The target is the addiction module toxin RelE from Coriobacteriia: MNYTEGFLDDAAAIWSERVKRSLVQALAALESFPEIGSTDVADSIRERYGSEVRKMTVGSFILVYEYDRTADEVWVYGLVPMRRAR

The starting binder is an antibody Fv: VH: EVQLVESGGGLVKPGGSLRLSCAASGFTFDFSRMHWVRQTPEKRLEWVATISASSSKTYFPDSVKGRFTISRDNAKNSLYLQMNSLRAEDTAVYYCARSDLFGELLSGNGMDVWGQGTTVTVSS VL: DIVMTQTPLSLSVTPGQPASISCKSSQRPRTKHGQQLFNWYLQKPGQSPQLLIYYASKRASGVPDRFSGSGSGTDFTLKISRVEAEDVGVYYCMQRHQNLITFGGGTKVEIK

Backbone model:
């Protein structure tokens, strides 16, 4: 699992223990099943994070990531409030 | 206070087995990626194993792969290293260490908390 | 296999003077975004290692601002602007390549 500075900044803003636990669970799911997330992302998300990104719901947030199948690497890009993921 | 305490070190013959434990306190253990790192008598640091917060992934260098197993029990705040087929070159002080997602250290596998170590000696 | 080479192997410094430690990796990490997955640790006499620098240049919590890290790719440097008696010990670099972690051989820093 690889985390961008943008994701680390987003994660550092999380104050809720419940949201932190949900995020940890989502990251664990990605390590086991890197293709579990949806490829149906909003154009604004693709413009910001790239065309190959996937999304997962984490509470009221969208976790944005990419799976590089050739390298077998997951890159976690951001944690975006749902209201801003449209 | 954040603390890690290793135990289970000792003297063992080549080909033998040993299980190390690491007790964690003062933080949310299941948020942390955990590691074992050993220090040889020559004072070299060698990474030994990593386990993800949920135990879903484990990673090892080729030098110990297939001989060592890492596990954790998040309910008991405990990390384990099972060492099998021990060799003289496995003689070292074994540290457990954490990387915390919310401490901004996970991205580099930065190990911000280390235990005091437990000594493993593999000798005839 | 990846090798991390530290220079010098030992360094004797007059108190209050600067110190510089180099670490070179035999292989550039394959990162999609050019992130420097590179750390520095200090092991003081009789203690466990402690994290000084992560992400090549970010100071860990409680680390004095006289410590600074720099570099990219295969070449990294730790600088101590004014060495103090408490800074003695062995300094280790560390780099992650994908899911593998490699430490440097160490640099011993002593007061002259």
């Amino acid at each position: 699992m690889n985390y961008t500075e943008g994701f680390l900044d987003d994660a550092a803003a999380i104050w809720s223990e419940r949201v932190k636990r949900s995020l940890v669970q989502a990251l664990a799911a990605l390590e086991s099943f890197p293709e579990i997330g949806s490829t149906d992302v909003a154009d604004s998300i693709r413009e910001r994070y790239g065309s190959e990104v996937r999304k997962m719901t984490v509470g009221s947030f969208i976790l944005v990531y990419e799976y590089d199948r050739t390298a077998d690497e997951v890159w976690v890009y951001g944690l975006v409030p749902m209201r801003r993921a449209r | 206070e954040v603390q890690l305490v290793e135990s289970g070190g000792g003297l063992v013959k080549p080909g033998g087995s040993l299980r190390l434990s690491c007790a964690a306190s003062g933080f949310t253990f299941d948020f942390s990626r955990m590691h074992w790192v050993r220090q040889t008598p020559e004072k070299r640091l060698e990474w030994v194993a990593t386990i993800s917060a949920s135990s879903s992934k484990t990673y090892f260098p080729d030098s110990v792969k297939g001989r060592f197993t890492i596990s954790r029990d998040n309910a008991k705040n405990s990390l384990y290293l099972q060492m099998n087929s021990l060799r003289a070159e496995d003689t070292a002080v074994y540290y457990c260490a954490r990387s915390d997602l919310f401490g901004e250290l996970l991205s580099g596998n930065g190990m911000d908390v280390w235990g005091q170590g437990t000594t493993v000696t593999v000798s005839s | 296999d990846i090798v991390m080479t530290q220079t010098p192997l030992s360094l004797s410094v007059t108190p209050g003077q600067p110190a510089s430690i180099s670490c070179k990796s035999s292989q550039r990490p394959r990162t999609k975004h050019g992130q420097q997955l590179f750390n520095w640790y200090l092991q003081k006499p009789g203690q466990s290692p402690q994290l000084l620098i992560y992400y090549a240049s970010k100071r860990a919590s409680g680390v004095p601002d006289r410590f600074s890290g720099s570099g990219s790719g295969t070449d990294f440097t730790l600088k101590i602007s004014r060495v103090e008696a408490e800074d003695v010990g062995v300094y280790y670099c560390m780099q992650r390549h994908q899911n593998l972690i490699t430490f440097g051989g160490g640099t011993k820093v002593e007061i002259k």

The site spans RelE's N-terminus, a helical face where hydrophobic L23, V24 and L27 lie between R21 and E31, and strands carrying E66, E73, W75 and Y77. Numbering is sequential along each chain and follows no antibody scheme. All structures and outcomes here are computed, not measured.

In the starting design, heavy-chain R33 forms a salt bridge with RelE's E31, while heavy-chain T28 grazes R21 and S107 grazes Y3 and L8. Does the heavy-chain T28→S/R33→K/S107→N variant lose affinity?

Yes, predicted affinity is lost, and no reliable pose emerges. Lysine may reach E31 less well than arginine, but any of the substitutions could be responsible.

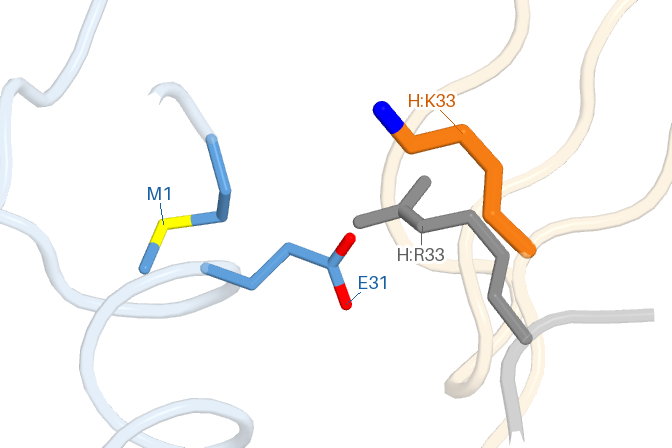
Heavy-chain R33→K, with the old side chain gray, the new one orange, and RelE's M1 and E31 blue. Here and below, any dashes link polar atoms that lie close in one sampled model; the discussion ignores those that don't recur across predictions.

Heavy-chain L101, in CDR-H3, lightly touches RelE's F7, L23, V24 and L27, and light-chain T31 brushes its W75. Does heavy-chain T28→A/L101→Y with light-chain T31→S reduce affinity?

Yes, modelled affinity seems to decrease. Tyrosine might crowd that hydrophobic patch, though there is no dependable structure to check.

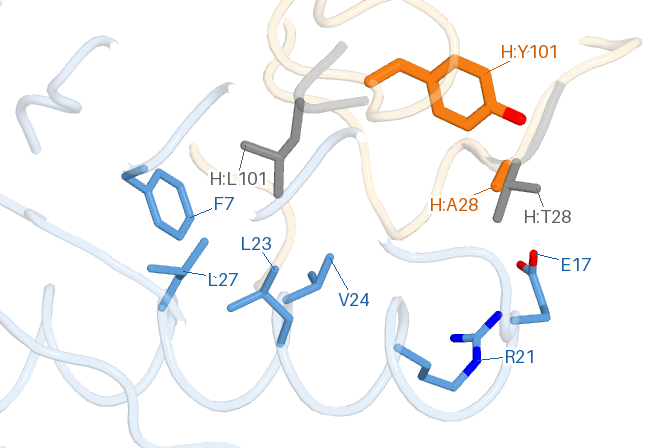
Heavy-chain T28→A/L101→Y, laid onto the earlier pose, with RelE's F7, R21, L23, V24 and L27.

Heavy-chain F31 rests against RelE's K20, R21 and V24, while light-chain H33 contacts W75 and hydrogen-bonds to Y77. How does affinity change with heavy-chain F31→W/L101→Y and light-chain H33→F?

Predicted affinity falls, and the binder's placement becomes uncertain. Extra bulk against the helix and the loss of histidine's polar ring are both plausible causes.

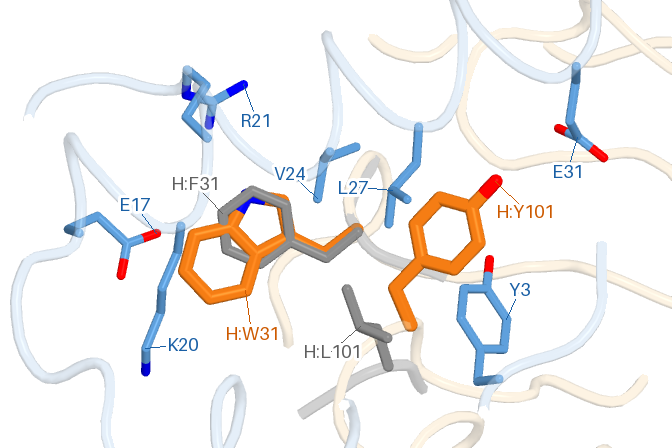
Heavy-chain F31→W/L101→Y, laid onto the earlier pose, with RelE's K20, R21, V24 and L27.

Light-chain R96, in CDR-L3, hydrogen-bonds to RelE's N2 and the backbone of M1. Does the R96→Q variant lose affinity?

No, predicted affinity is preserved. Glutamine keeps only the N2 bond, but light-chain R30 now meets RelE's E73 and W75, and light-chain Q35 bonds to its E5 backbone. A positive charge here appears optional. Ties are not carried forward, so the starting design remains the best so far.

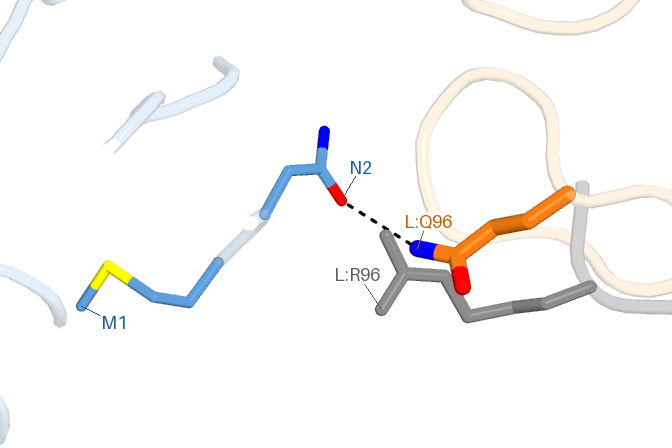
Light-chain R96→Q beside RelE's M1 and N2.

Heavy-chain L101 borders the hydrophobic patch, heavy-chain E104 has no lasting contact, and light-chain L37 skims RelE's N2. Does heavy-chain L101→D/E104→A with light-chain L37→R reduce affinity?

Yes, it seems to decrease in the prediction, which settles on no clear pose. Burying aspartate among hydrophobic residues is usually costly, making it a suspect, though it is not tested alone.

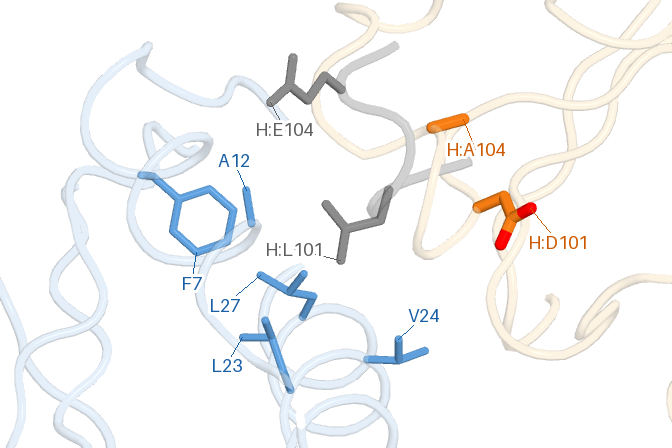
Heavy-chain L101→D/E104→A, laid onto the earlier pose, with RelE's F7, A12, L23, V24 and L27.

Heavy-chain K57 lies against RelE's E31 and bonds to its backbone, while light-chain K58 just reaches E5. What happens when heavy-chain F31→Y/K57→Q joins light-chain K58→Y?

Predicted affinity falls, leaving no trustworthy contacts to inspect. Removing positive charges near the target's glutamates may contribute.

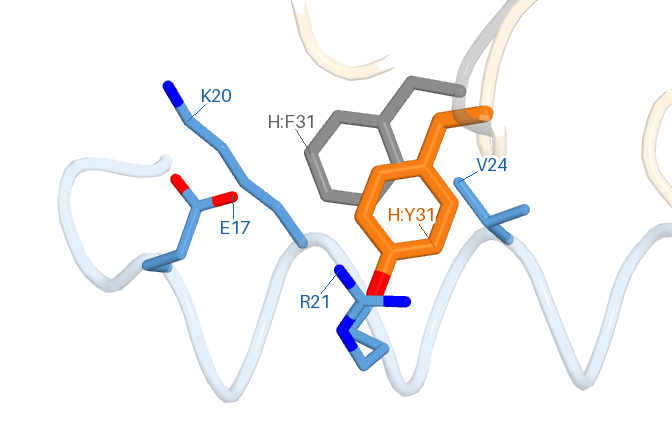
Heavy-chain F31→Y, laid onto the earlier pose, with RelE's E17, K20, R21 and V24.

Does heavy-chain F31→M alone, replacing the CDR-H1 ring that covers RelE's K20, R21 and V24, cost affinity?

Yes, computed affinity is lost, along with a well-defined pose. Methionine is hydrophobic but flexible, which suggests that the flat, rigid shape of the ring matters.

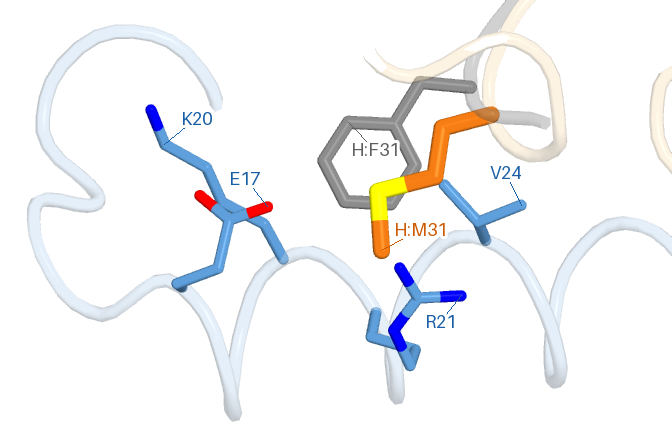
Heavy-chain F31→M, laid onto the earlier pose, with RelE's E17, K20, R21 and V24.

Heavy-chain F102 nestles among RelE's A11, K20, L23 and V24, heavy-chain S52 grazes E31, and light-chain R96 holds the N-terminus. Does heavy-chain S52→R/F102→Q with light-chain R96→S reduce affinity?

Yes, predicted affinity seems to decrease. The variant adds bulk near E31, removes a hydrophobic ring and shortens a hydrogen-bond donor. Without a credible pose, the cause stays open.

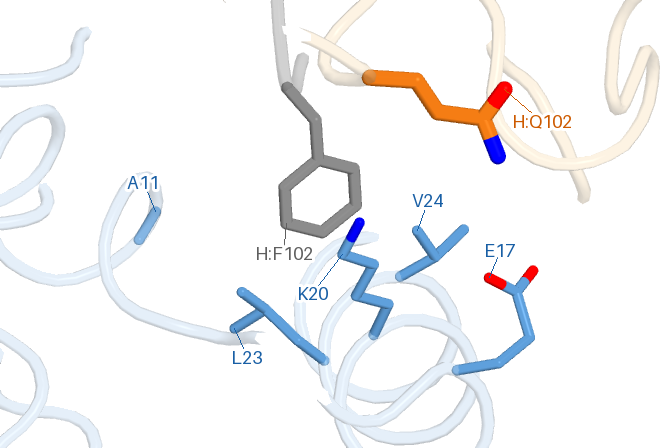
Heavy-chain F102→Q, laid onto the earlier pose, with RelE's A11, K20, L23 and V24.

How does affinity respond to heavy-chain F31→H, which swaps the ring over RelE's K20, R21 and V24 for a smaller, polar one?

Predicted affinity holds steady. Histidine retains only V24, heavy-chain D30 loses its salt bridge to R21, and light-chain H33 picks up T4. Set beside methionine, this hints that ring shape counts for more than hydrophobicity here.

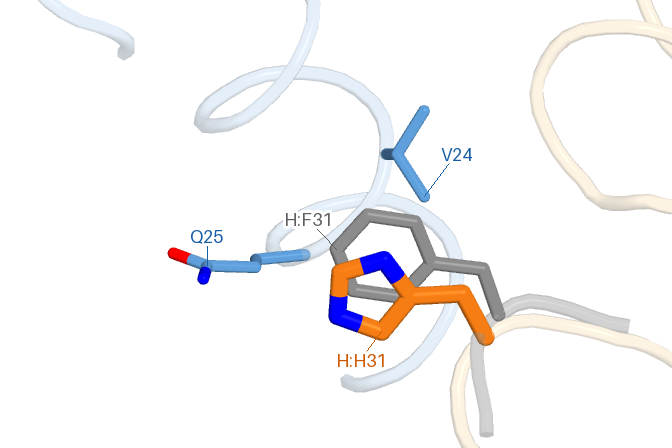
Heavy-chain F31→H near RelE's V24 and Q25, with the old binder laid onto the new pose.

Does the heavy-chain F102→S variant, stripped of the ring that meets RelE's A11, K20, L23 and V24, lose affinity?

No, modelled affinity is preserved. Serine makes no persistent contact, and the binder shifts. Heavy-chain D30 leaves R21 and F31 trades K20 for Q25, while heavy-chain S52 settles against E31 and S54 hydrogen-bonds to S32. These new contacts may compensate for the missing ring.

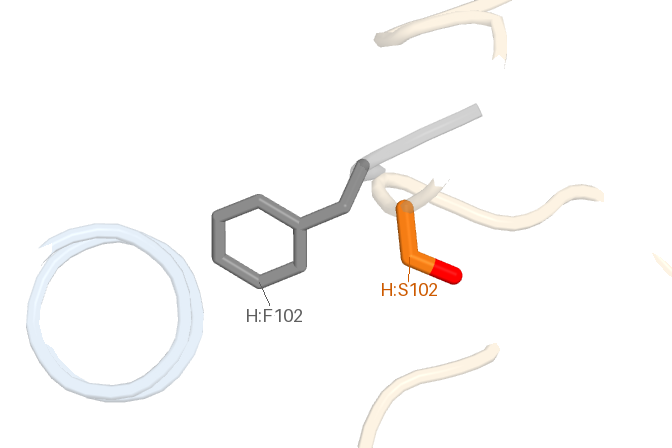
Heavy-chain F102→S, with the old binder laid onto the new pose and no RelE residue close enough to draw.

Light-chain Y55, in CDR-L2, leans on RelE's E5. Does Y55→K reduce affinity?

No, predicted affinity seems steady. Lysine keeps that contact and adds a salt bridge to E5, and light-chain H33 gains T4. The new charge pair may only repay the cost of shedding water and losing the ring.

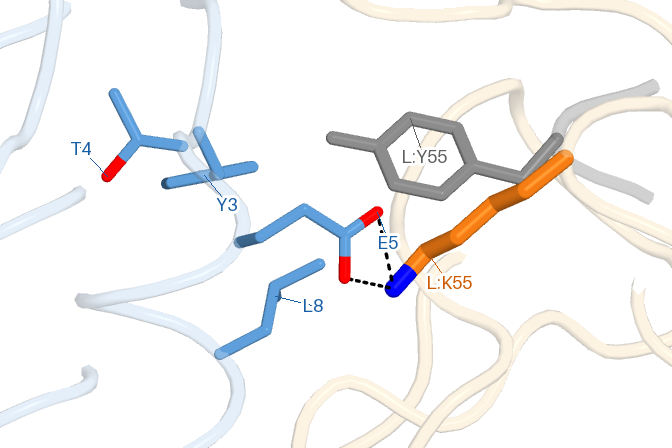
Light-chain Y55→K beside RelE's Y3, T4, E5 and L8.

Light-chain K32 pairs with RelE's E66 and lies on W75, light-chain Q98 contacts E73, and heavy-chain R33 pairs with E31. What follows from heavy-chain R33→K with light-chain K32→M/Q98→N?

Predicted affinity falls, and the pose is unresolved. Methionine cannot keep the E66 salt bridge. R33→K also appeared in an earlier losing variant, but neither substitution is isolated.

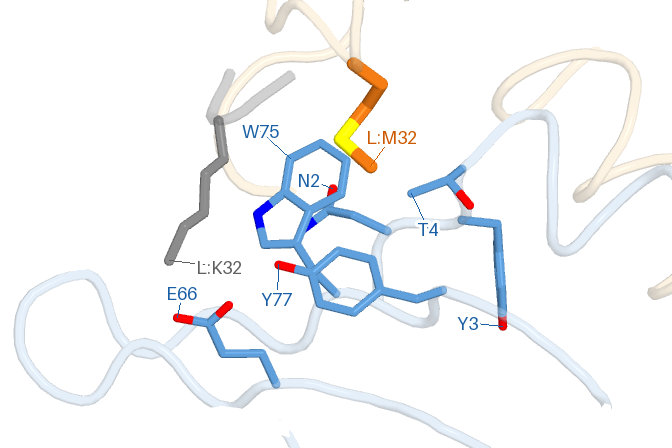
Light-chain K32→M, laid onto the earlier pose, with RelE's E66, W75 and Y77.

The starting design is still the best so far, with heavy-chain F31 and F102 around RelE's V24 and K57 on its E31. Does the heavy-chain F31→Y/K57→R/F102→L variant lose affinity?

No, computed affinity is preserved, in a shifted pose. Tyrosine and leucine both touch V24, and tyrosine hydrogen-bonds to Q25. Arginine keeps the E31 backbone bond, contacts P34 and forms a salt bridge with D72. Heavy-chain S52, S54 and S56 engage RelE's E31 and S32 as the bridge to R21 breaks, so gains and losses apparently cancel.

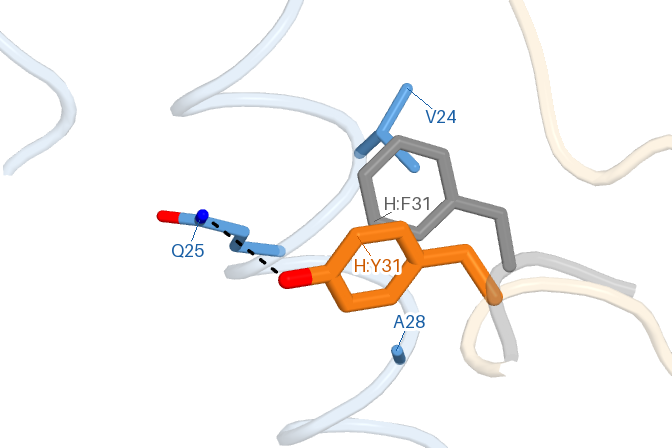
Heavy-chain F31→Y near RelE's V24, Q25 and A28, with the old binder laid onto the new pose.

Heavy-chain A53, in CDR-H2, has no stable partner, light-chain T31 brushes RelE's W75, and light-chain R96 bonds to M1 and N2. Does heavy-chain A53→L with light-chain T31→S/R96→K reduce affinity?

No, predicted affinity increases by a large margin, and this becomes the best design so far. Leucine presses against L27 and E31, and its backbone hydrogen-bonds to E31. Serine and lysine repeat their predecessors' contacts. Elsewhere, heavy-chain N109 meets Y3 and bonds to its backbone, light-chain R30 reaches E73, and light-chain H33 loses its bond to Y77. Leucine filling unused space beside L27 is the likeliest explanation, but the substitutions arrive together, and all are carried forward.

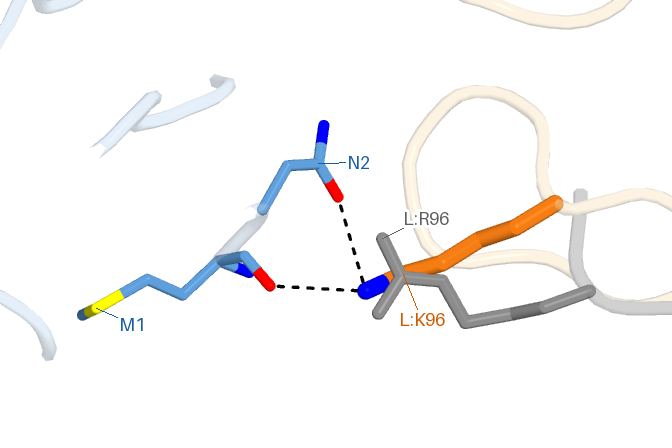
Light-chain R96→K beside RelE's M1 and N2.

In this new design, heavy-chain L106 of CDR-H3 sits against RelE's L8. How does L106→K change affinity?

Predicted affinity rises, and the substitution is kept. Lysine still contacts L8 and adds a salt bridge to D9. Its hydrocarbon stem probably does leucine's job while its charged tip reaches the neighbouring acid.

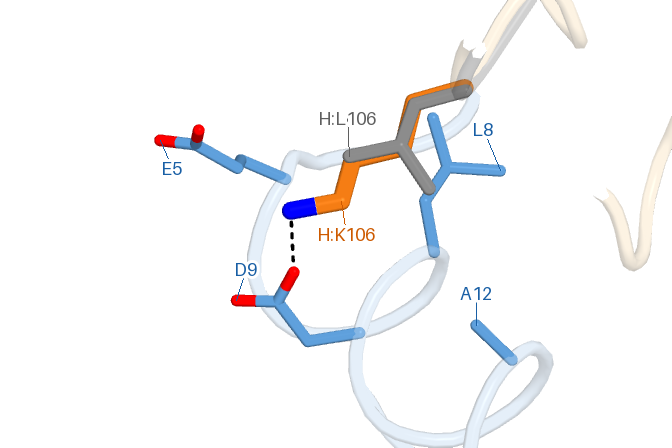
Heavy-chain L106→K beside RelE's E5, L8, D9 and A12.

Heavy-chain D30 forms a salt bridge with RelE's R21. Does the D30→S variant lose affinity against the best design so far?

No, predicted affinity is preserved. Serine gives up the bridge and merely grazes V24, suggesting that this charge pair adds little. With nothing gained, aspartate stays.

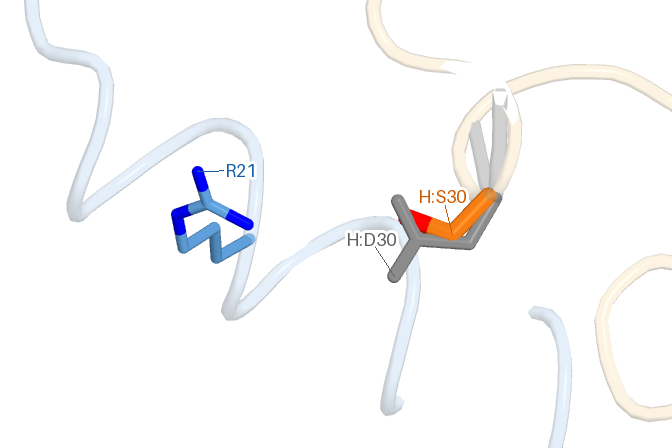
Heavy-chain D30→S with RelE's R21.

The best design overall carries heavy-chain A53→L/L106→K and light-chain T31→S/R96→K, and is predicted to bind far better than the start: VH: EVQLVESGGGLVKPGGSLRLSCAASGFTFDFSRMHWVRQTPEKRLEWVATISLSSSKTYFPDSVKGRFTISRDNAKNSLYLQMNSLRAEDTAVYYCARSDLFGELKSGNGMDVWGQGTTVTVSS VL: DIVMTQTPLSLSVTPGQPASISCKSSQRPRSKHGQQLFNWYLQKPGQSPQLLIYYASKRASGVPDRFSGSGSGTDFTLKISRVEAEDVGVYYCMQKHQNLITFGGGTKVEIK

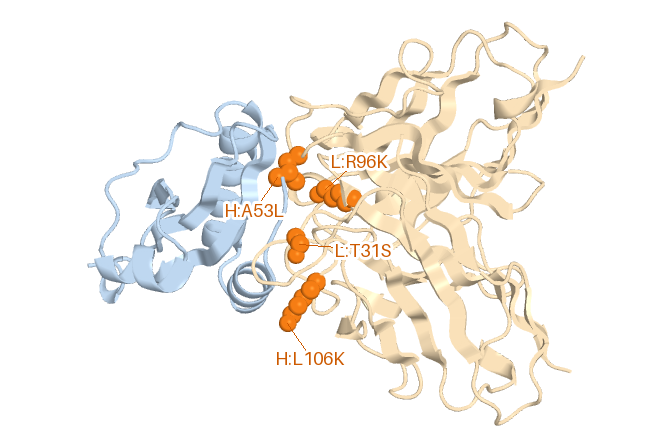
The final complex, with RelE pale blue, the binder pale orange and the substituted side chains as orange spheres.

Along RelE's helices, the predictions favor a ring at heavy-chain 31 against V24 and a lysine at heavy-chain 106 spanning L8 and D9. They probably also favor leucine at heavy-chain 53, with nearby serines hydrogen-bonding to RelE's E31 and S32. Heavy-chain L101 and N109 cover the target's Y3. On the strands, light-chain R30 and K32 supply long, positive side chains that lie on W75 and pair with E66, D68 and E73, while light-chain 96 offers a hydrogen-bond donor to the N-terminus.

The predictions argue against methionine at heavy-chain 31. Less certainly, since these changes come only in combinations, they disfavor tyrosine or aspartate at heavy-chain 101, lysine at heavy-chain 33 and removing the charge at light-chain 32. Heavy-chain D30 and F102 and light-chain Y55 are more replaceable than their contacts suggest, so a contact gained or lost does not by itself settle predicted affinity.